Binding the arsenate reductase ArsC from Myxococcus at the site considered here poses a mixed chemical problem. Nonpolar side chains on its helices lie among acidic groups and neighbouring loops, so a partner must cover the hydrophobic surface without leaving charges or backbone polar groups unsatisfied. All structures and binding effects described here are computed, and none has been measured.

The target sequence is: MKTVIFAGEGVAGVAQLAAACFGALADPQKAQAIVAGTKAADNYHPLVAAALREMEVEKTDGKVVVLTPELAKSAAHIVTSVGSSVAKGIQGPQRVEWPPMDSPEDKKSFQEVEPIRDAIAALVSGFVEENGWGRPT

The starting binder, a nanobody numbered sequentially along its chain, is: QVQLQESGGGLVQPGGSLRLSCAASGFTLNKYFMRWYRQAPGEEREFVAFIIGANGVTNYADSVKGRFTISRDNGKNTLYLQMNSLKPEDTAVYFCVAAGPYEGPSWGQGTQVTVSS

Predicted structure:
């Protein structure tokens, strides 16, 4: 089983959305996701939670752990947005950089978060497919 | 350019069935996040179902689970929604929605489904 780190700065709302989508799309016997960032969190940002609920995606607890070299040692991949510095100095996992995206935690409404969630779902789907981690049909 | 064309809506009695189709052009359907939404008059749009990824992972709104089935035919680049055991509360305009990895969502024009005795 492979471990994927979705990493973000601050609240890490993009990483939270990505990990939730990953859990829905990937076979848990093949790969799992962890959300890591500069600051720990125990719950989803409210707008991230709303975006997942709108599609009725079953979600985890939204936990964000602090990204450390020790956490990264066992990860196969670390996924960040282009230009992010959150994973500077991290060695071990293969780096994957996605296009820059607006942070859902900076938005005022679900309607503004919806396109962000949709883009992330499509990126996660392609990532899962490229690595052969898809659920059995 | 991404284009979506829904069809298959109509008037049906309660307990009946309909099959909606969404013909897609301008993109490869299995690389996109494909969804059905619906909107009844005076209400906000409501999620119905999605299918995503090469493995065809699906999810459904609780209100339609067990009655509706989302599927696709990648050879015809077409998304489907099989709607069984229809109820008056399923009356709505049904929309096909597609989002790609690098582009925001595109919506079809919608197809009307009316369930009444």
């Amino acid at each position: 089983m492979k471990t994927v780190i979705f990493a973000g700065e601050g609240v890490a709302g993009v990483a939270q959305l990505a990990a939730a989508c990953f859990g829905a799309l990937a076979d848990p016997q093949k790969a799992q996701a962890i959300v890591a960032g500069t600051k720990a969190a125990d719950n989803y940002h409210p707008l991230v939670a709303a975006a997942l609920r709108e599609m009725e995606v079953e979600k985890t607890d939204g936990k964000v752990v602090v990204l450390t070299p020790e956490l990264a040692k066992s990860a196969a991949h670390i996924v960040t947005s282009v230009g992010s510095s959150v994973a500077k100095g991290i060695q071990g996992p293969q780096r994957v950089e996605w296009p820059p995206m607006d942070s859902p935690e900076d938005k005022k409404s679900f309607q503004e978060v919806e396109p962000i969630r949709d883009a992330i779902a499509a990126l996660v789907s392609g990532f899962v497919e490229e690595n052969g981690w898809g659920r059995p049909t | 350019q991404v284009q979506l064309q829904e069809s298959g809506g109509g008037l049906v009695q309660p307990g009946g069935s309909l099959r909606l189709s969404c013909a897609a052009s301008g993109f490869t359907l299995n690389k996109y996040f494909m969804r059905w939404y619906r909107q009844a008059p005076g209400e906000e749009r409501e999620f119905v179902a999605f299918i995503i990824g090469a493995n065809g992972v699906t999810n459904y709104a609780d209100s339609v689970k067990g009655r509706f089935t989302i599927s696709r035919d990648n050879g015809k680049n077409t998304l489907y929604l099989q709607m069984n055991s229809l109820k008056p509360e399923d009356t709505a305009v049904y929309f096909c929605v597609a989002a790609g990895p690098y582009e925001g969502p595109s919506w079809g024009q919608g197809t009307q489904v009316t369930v009444s005795s």

Initially, the binder's F33 rests on the target's M55, D118 and A121, and its R35 pairs with the target's D118. CDR2 extends from the target's M55 to T137, while CDR3 covers P99, A122 and L123. In each round, a script makes substitutions in the running best, against which the variant is judged.

Round 1 introduces I52M/N55P in CDR2, and predicted affinity decreases. Previously, I52 lies against the target's L25, A121 and S125, and N55 hydrogen-bonds to the target's R135 backbone. Proline cannot donate such a bond, but the variant has no reliable pose in which to check this explanation.

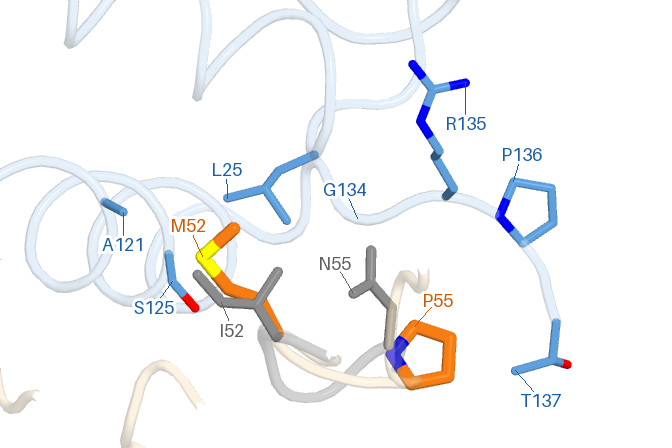
I52M/N55P near the target's L25, A121, S125 and R135, with old side chains gray, new ones orange and target residues blue. In every panel, a dashed line is a polar contact in that particular model; the text goes by what most predictions agree on, which may be fewer bonds.

In round 2, P101S/Y102S is predicted to diminish binding. These CDR3 positions originally cover the target's A122 and L123, and P99, respectively. Small polar serines plausibly shield that surface poorly, although their placement is uncertain.

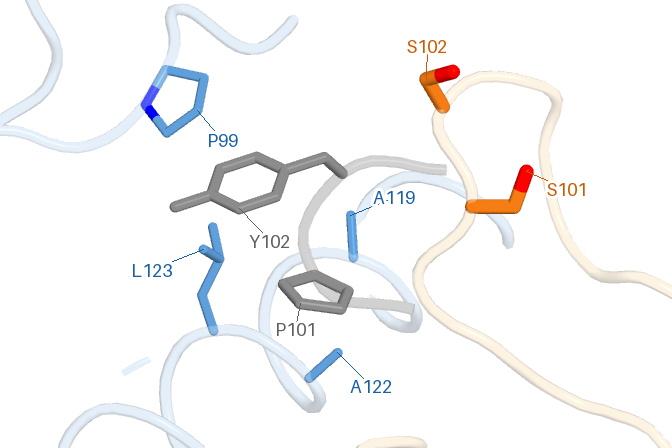
P101S/Y102S laid onto the earlier pose, beside the target's P99, A122 and L123.

Round 3 tests F50W/I52L, which is predicted to boost binding and becomes the running best. Tryptophan retains phenylalanine's contact with the target's M55 and adds a hydrogen bond to its backbone, something a phenyl ring cannot donate. L52 keeps isoleucine's partners. The binder's R35 and Y37 also engage the target's E114, while its F47 releases M55 and its D62 loses a hydrogen bond to E56. Neither substitution can be credited alone.

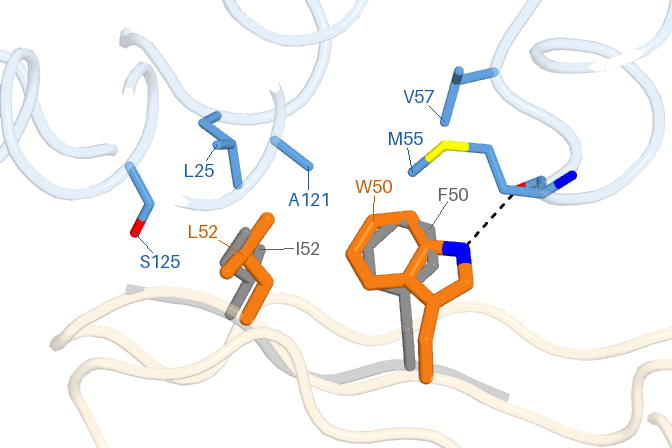
F50W/I52L against the target's L25, M55, V57, A121 and S125.

With N30H in round 4, predicted affinity increases, and the substitution is carried forward. At this CDR1 position, asparagine has no persistent target contact, whereas histidine grazes the target's S125 and E129. The larger polar ring may suit this edge of the site, though such light contact is a thin explanation.

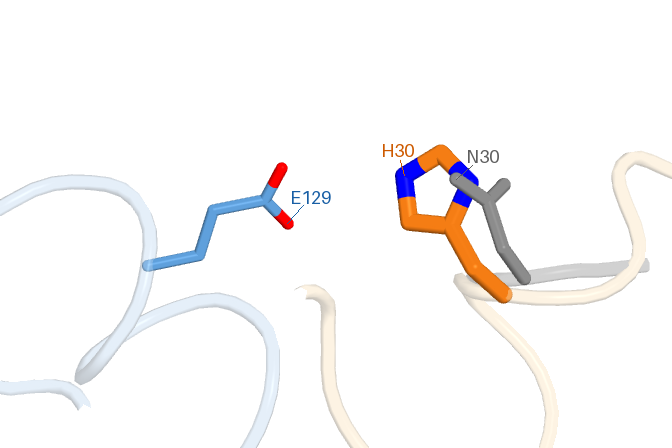
N30H beside the target's E129.

R35K, in round 5, leaves predicted affinity essentially unchanged, and arginine stays. Both side chains form salt bridges with the target's E114 and D118 while lying near its like-charged R117, suggesting that either cation serves.

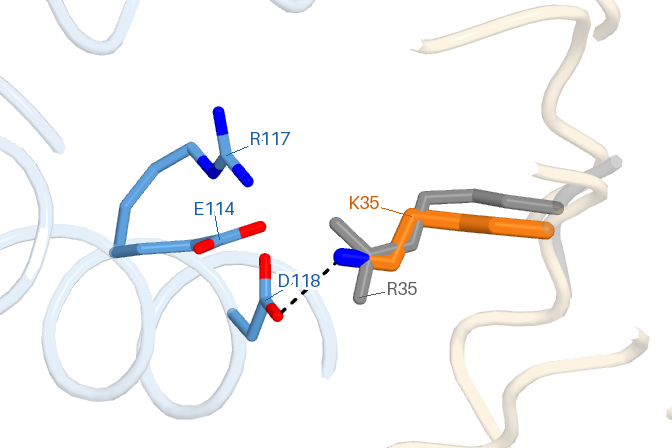
R35K among the target's E114, R117 and D118.

Round 6 pairs G53E/N55L, and predicted affinity decreases sharply. The backbone hydrogen bond from G53 to the target's S125 disappears, and glutamate finds no steady partner. Leucine trades asparagine's bond with the target's R135 for packing on L25, V128 and E129, which apparently does not compensate.

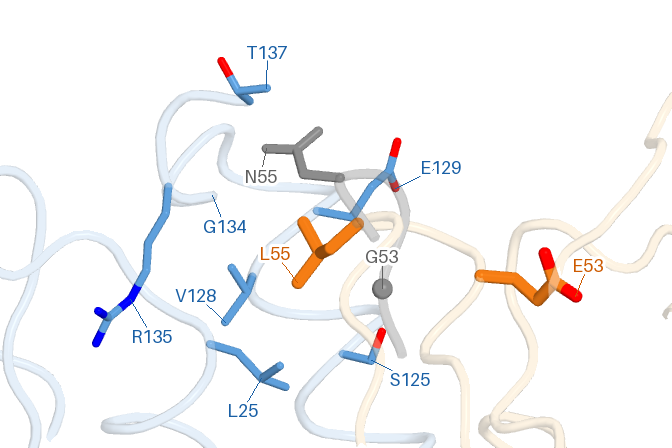
G53E/N55L near the target's L25, S125, V128, E129 and R135.

In round 7, L52A is predicted to diminish binding. Leucine sits against the target's L25, A121 and S125, but alanine only brushes L25 and S125, probably leaving this patch underfilled. Although some contacts form elsewhere, the binder's F33 leaves the target's D118 and its R35 releases E114.

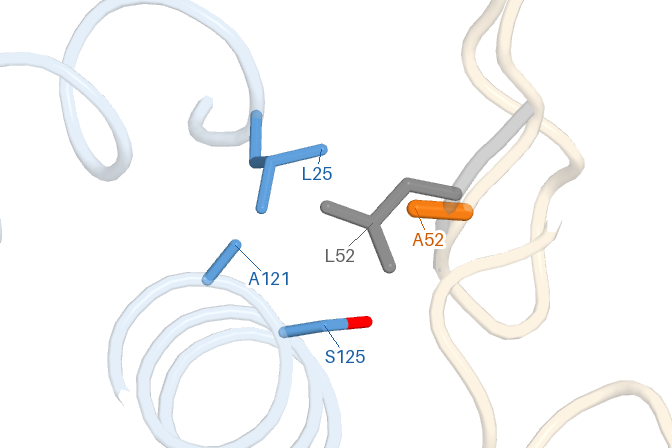
L52A facing the target's L25, A121 and S125.

Predicted affinity decreases with L52A/G100F in round 8. A52 keeps only a light touch on the target's L25. In CDR3, G100 skims the target's A119 and A122, and phenylalanine skims only A119, so its bulk seems not to replace the lost packing.

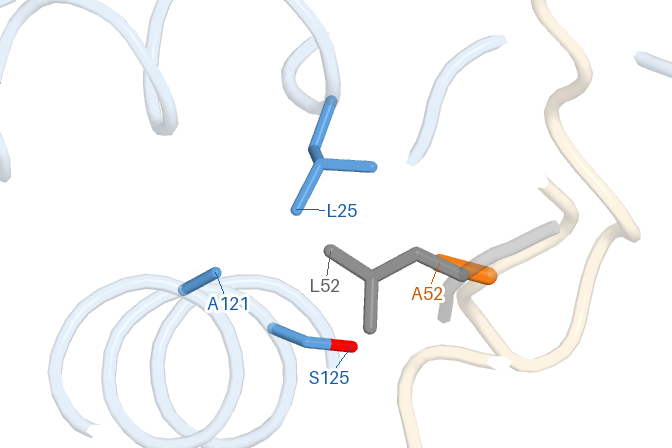
The L52A substitution of this pair, with the target's L25, A121 and S125.

Round 9 combines K31E/G53L, which is predicted to diminish binding greatly. Position 31 still just reaches the target's A122, but now brings negative charge to an acidic surface. L53 loses glycine's hydrogen bond to the target's S125, and the binder's P101 leaves A122. As in round 6, a side chain at 53 may prevent close backbone approach.

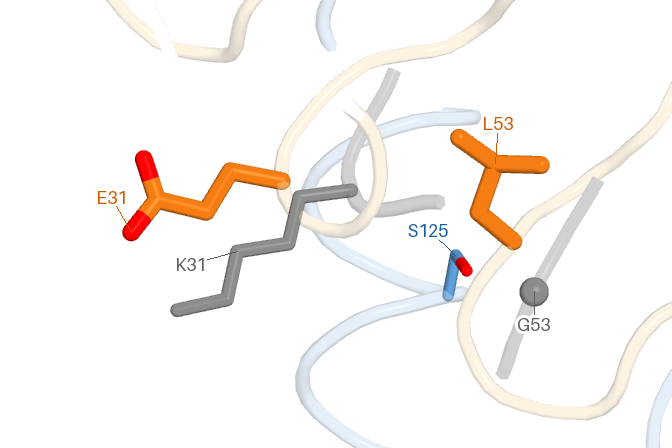
K31E/G53L in the region of the target's S125.

For F33Y/P101R in round 10, predicted affinity decreases markedly. Tyrosine keeps the target's M55, D118 and A121 but loses R117, while arginine inherits proline's contacts with the target's A122 and L123. Placing a hydroxyl and a charge against largely nonpolar patches may be costly, but the contacts alone reveal little.

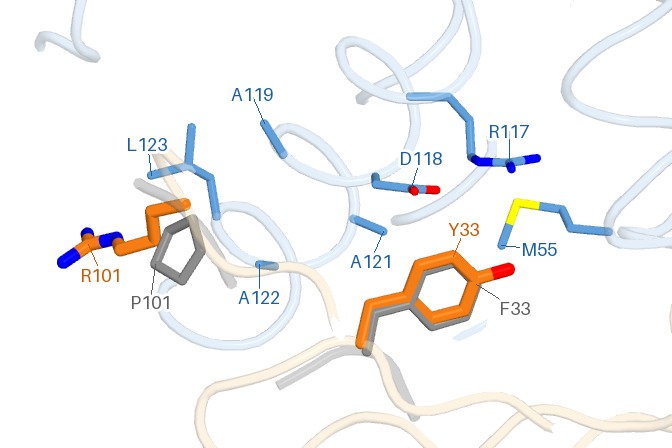
F33Y/P101R with the target's M55, R117, D118, A121, A122 and L123.

In round 11, L52F/G100A is predicted to diminish binding substantially. Phenylalanine holds the target's L25 and A121 but loses S125, and A100 skims the target's A119 and A122 just as glycine does. A rigid ring may fit worse than leucine, although the added methyl at 100 could contribute.

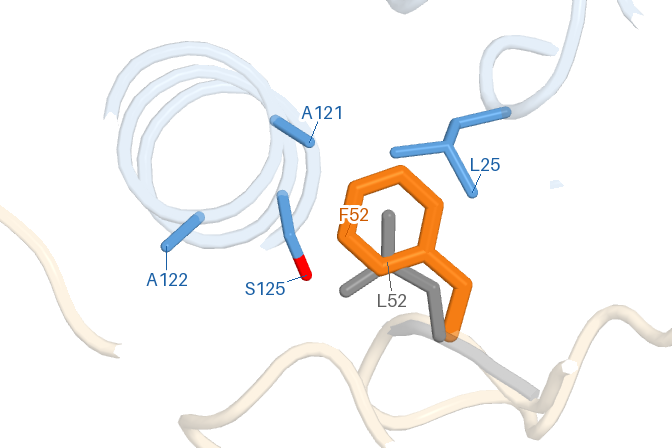
L52F beside the target's L25, A121, A122 and S125.

Round 12 brings H30S/L52I, and predicted affinity decreases. Serine gives up histidine's light contacts, while isoleucine keeps leucine's partners. CDR2 appears to shift: G53 and N55 lose their hydrogen bonds to the target's S125 and R135, and A54 exchanges packing on the target's E129 for a backbone hydrogen bond.

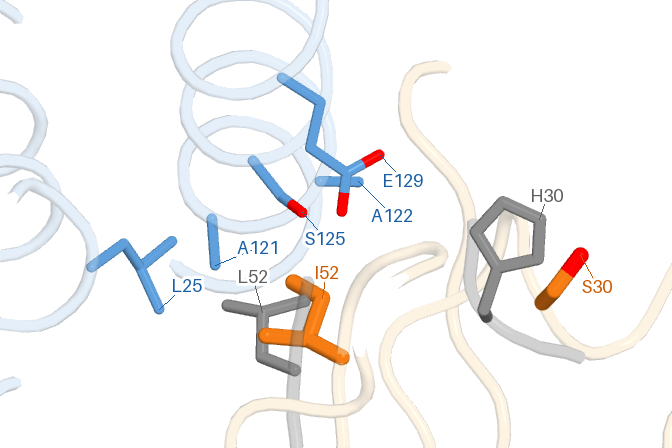
H30S/L52I near the target's L25, A121, S125 and E129.

A large decrease in predicted affinity follows W50V/V57R in round 13, and no dependable pose emerges. Valine cannot reproduce the indole's hydrogen bond to the target's M55, and arginine puts a charge where the binder's V57 meets the target's L25. Either could be responsible.

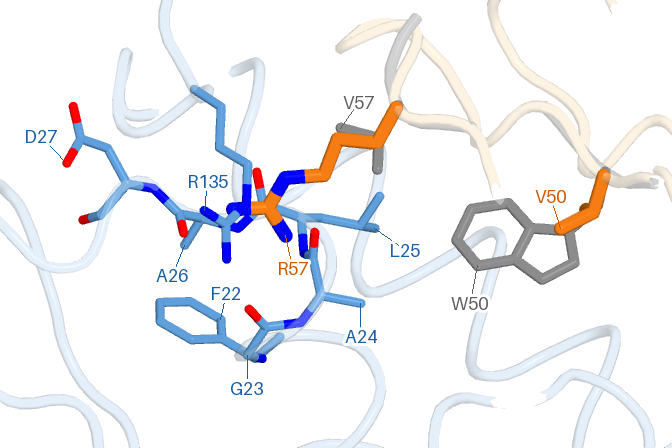
W50V/V57R laid onto the earlier pose, near the target's A24, L25, D27 and R135.

F33W, in round 14, is predicted to diminish binding strongly. The indole keeps the target's M55, R117 and D118 but loses A121, and the binder's R35 no longer pairs with the target's E114. The larger ring seemingly fits poorly and disturbs its neighbour.

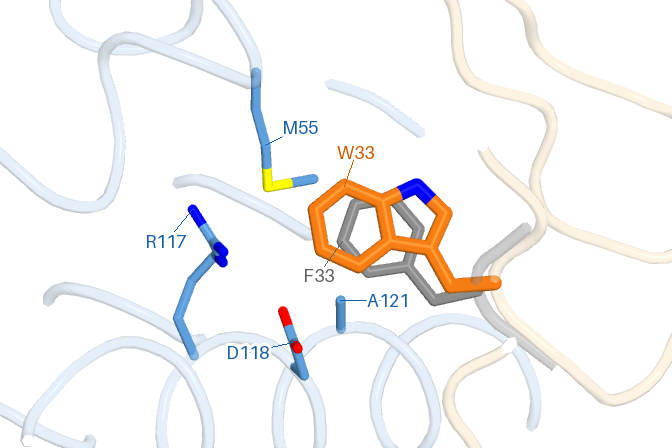
F33W against the target's M55, R117, D118 and A121.

With F33L/L52F in round 15, predicted affinity decreases steeply. Of phenylalanine's partners, L33 retains only the target's M55. F52 adds the target's A122 to leucine's contacts, but the binder's G53 loses its bond to S125. Moving bulk between these positions appears to spoil the fit.

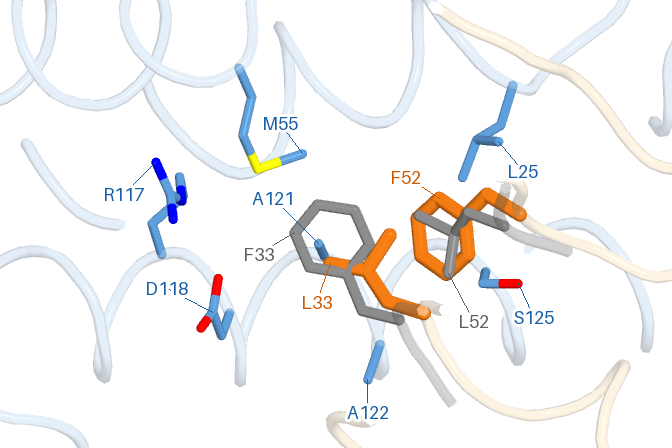
F33L/L52F with the target's L25, M55, D118, A121, A122 and S125.

Round 16 tests L52W/P101D, which is predicted to diminish binding severely. The variant cannot be placed with confidence. Tryptophan may overfill leucine's space at the target's L25 and A121, and aspartate is a poor chemical match for the target's A122 and L123, which proline covers.

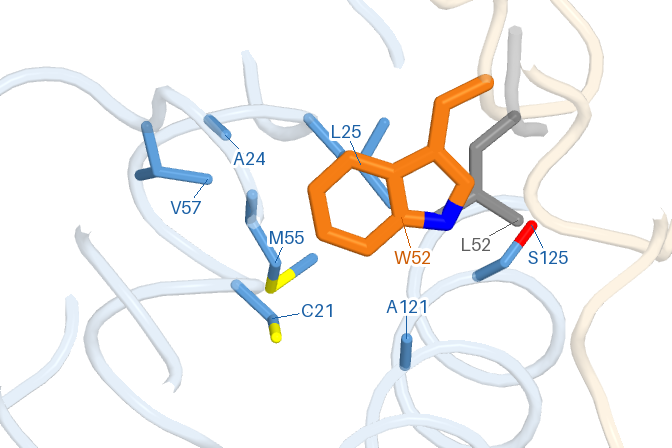
L52W near the target's A24, L25, M55, A121 and S125.

In round 17, A54P/N59R is predicted to boost binding and becomes the running best. Proline keeps alanine's contact with the target's E129 and may stiffen CDR2. Arginine gives up asparagine's hydrogen bond to the target's M55, keeps the one to the E56 backbone, and also lies along that acidic residue. Their separate contributions are unresolved.

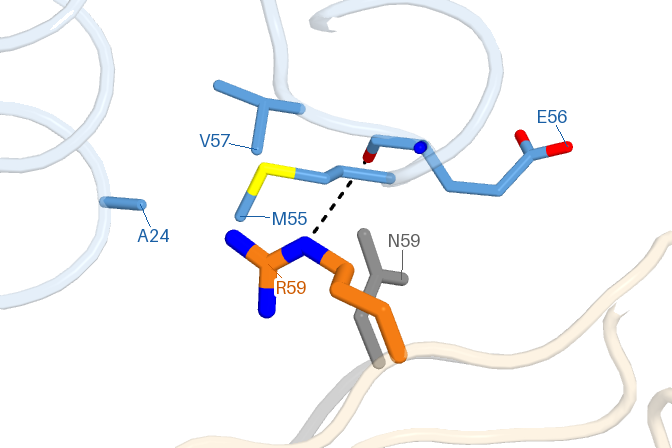
N59R beside the target's M55, E56 and V57.

Round 18 introduces L52I/A99N, and predicted affinity decreases considerably. I52 preserves leucine's contacts, and N99 in CDR3 sits on the target's D118 as alanine does, with the binder's R35 now packing there too. Crowding near D118 is conceivable, but the contacts do not explain the decrease.

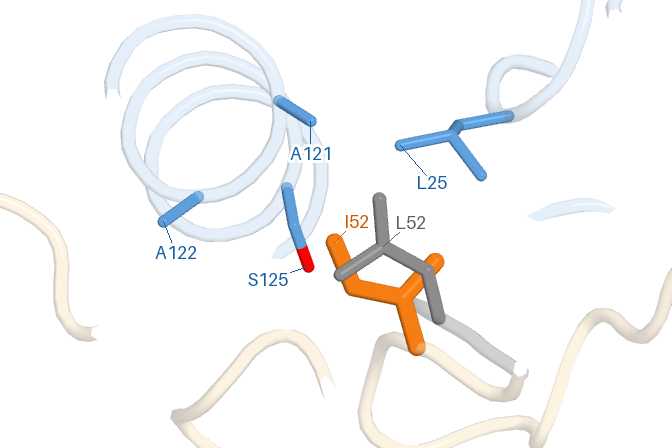
L52I against the target's L25, A121, A122 and S125.

The overall best design is that of round 17, carrying N30H/F50W/I52L/A54P/N59R. Its predicted affinity is much higher than at the start, and its interface is modelled with moderate confidence. In that model, the binder's H30 hydrogen-bonds to the target's E129, and its K31 forms a salt bridge with the same residue.

Its sequence is: QVQLQESGGGLVQPGGSLRLSCAASGFTLHKYFMRWYRQAPGEEREFVAWILGPNGVTRYADSVKGRFTISRDNGKNTLYLQMNSLKPEDTAVYFCVAAGPYEGPSWGQGTQVTVSS

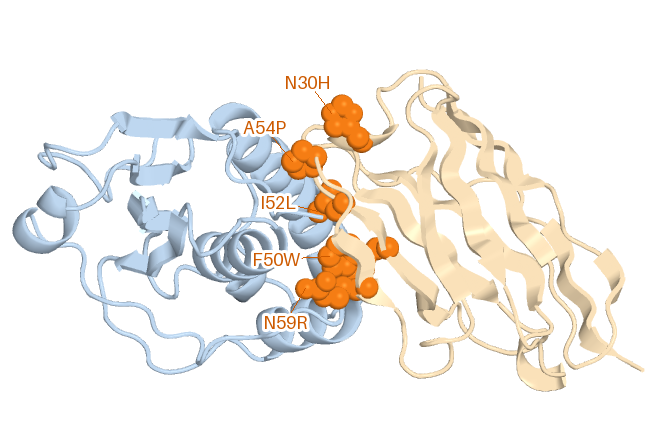
The final complex, with the target pale blue, the binder pale orange and side chains that differ from the start as orange spheres.

The predictions favor a closely sized hydrophobic core: the binder's F33 on the target's M55, D118 and A121, and its L52 on L25, A121 and S125. Around this core, they favor tryptophan at 50 to bond with the target's M55 backbone, glycine at 53 to approach S125, and asparagine at 55 to reach R135. The target's acidic groups suit polar or cationic partners, with histidine at 30 by E129, arginine or lysine at 35 between E114 and D118, and arginine at 59, introduced together with proline at 54, along E56.

The predictions disfavor enlarging F33 or shrinking L52 to alanine. Judging less certainly from paired substitutions, they also disfavor aromatic rings at 52, side chains at 53, and polar or charged replacements for the binder's V57, A99, P101 and Y102.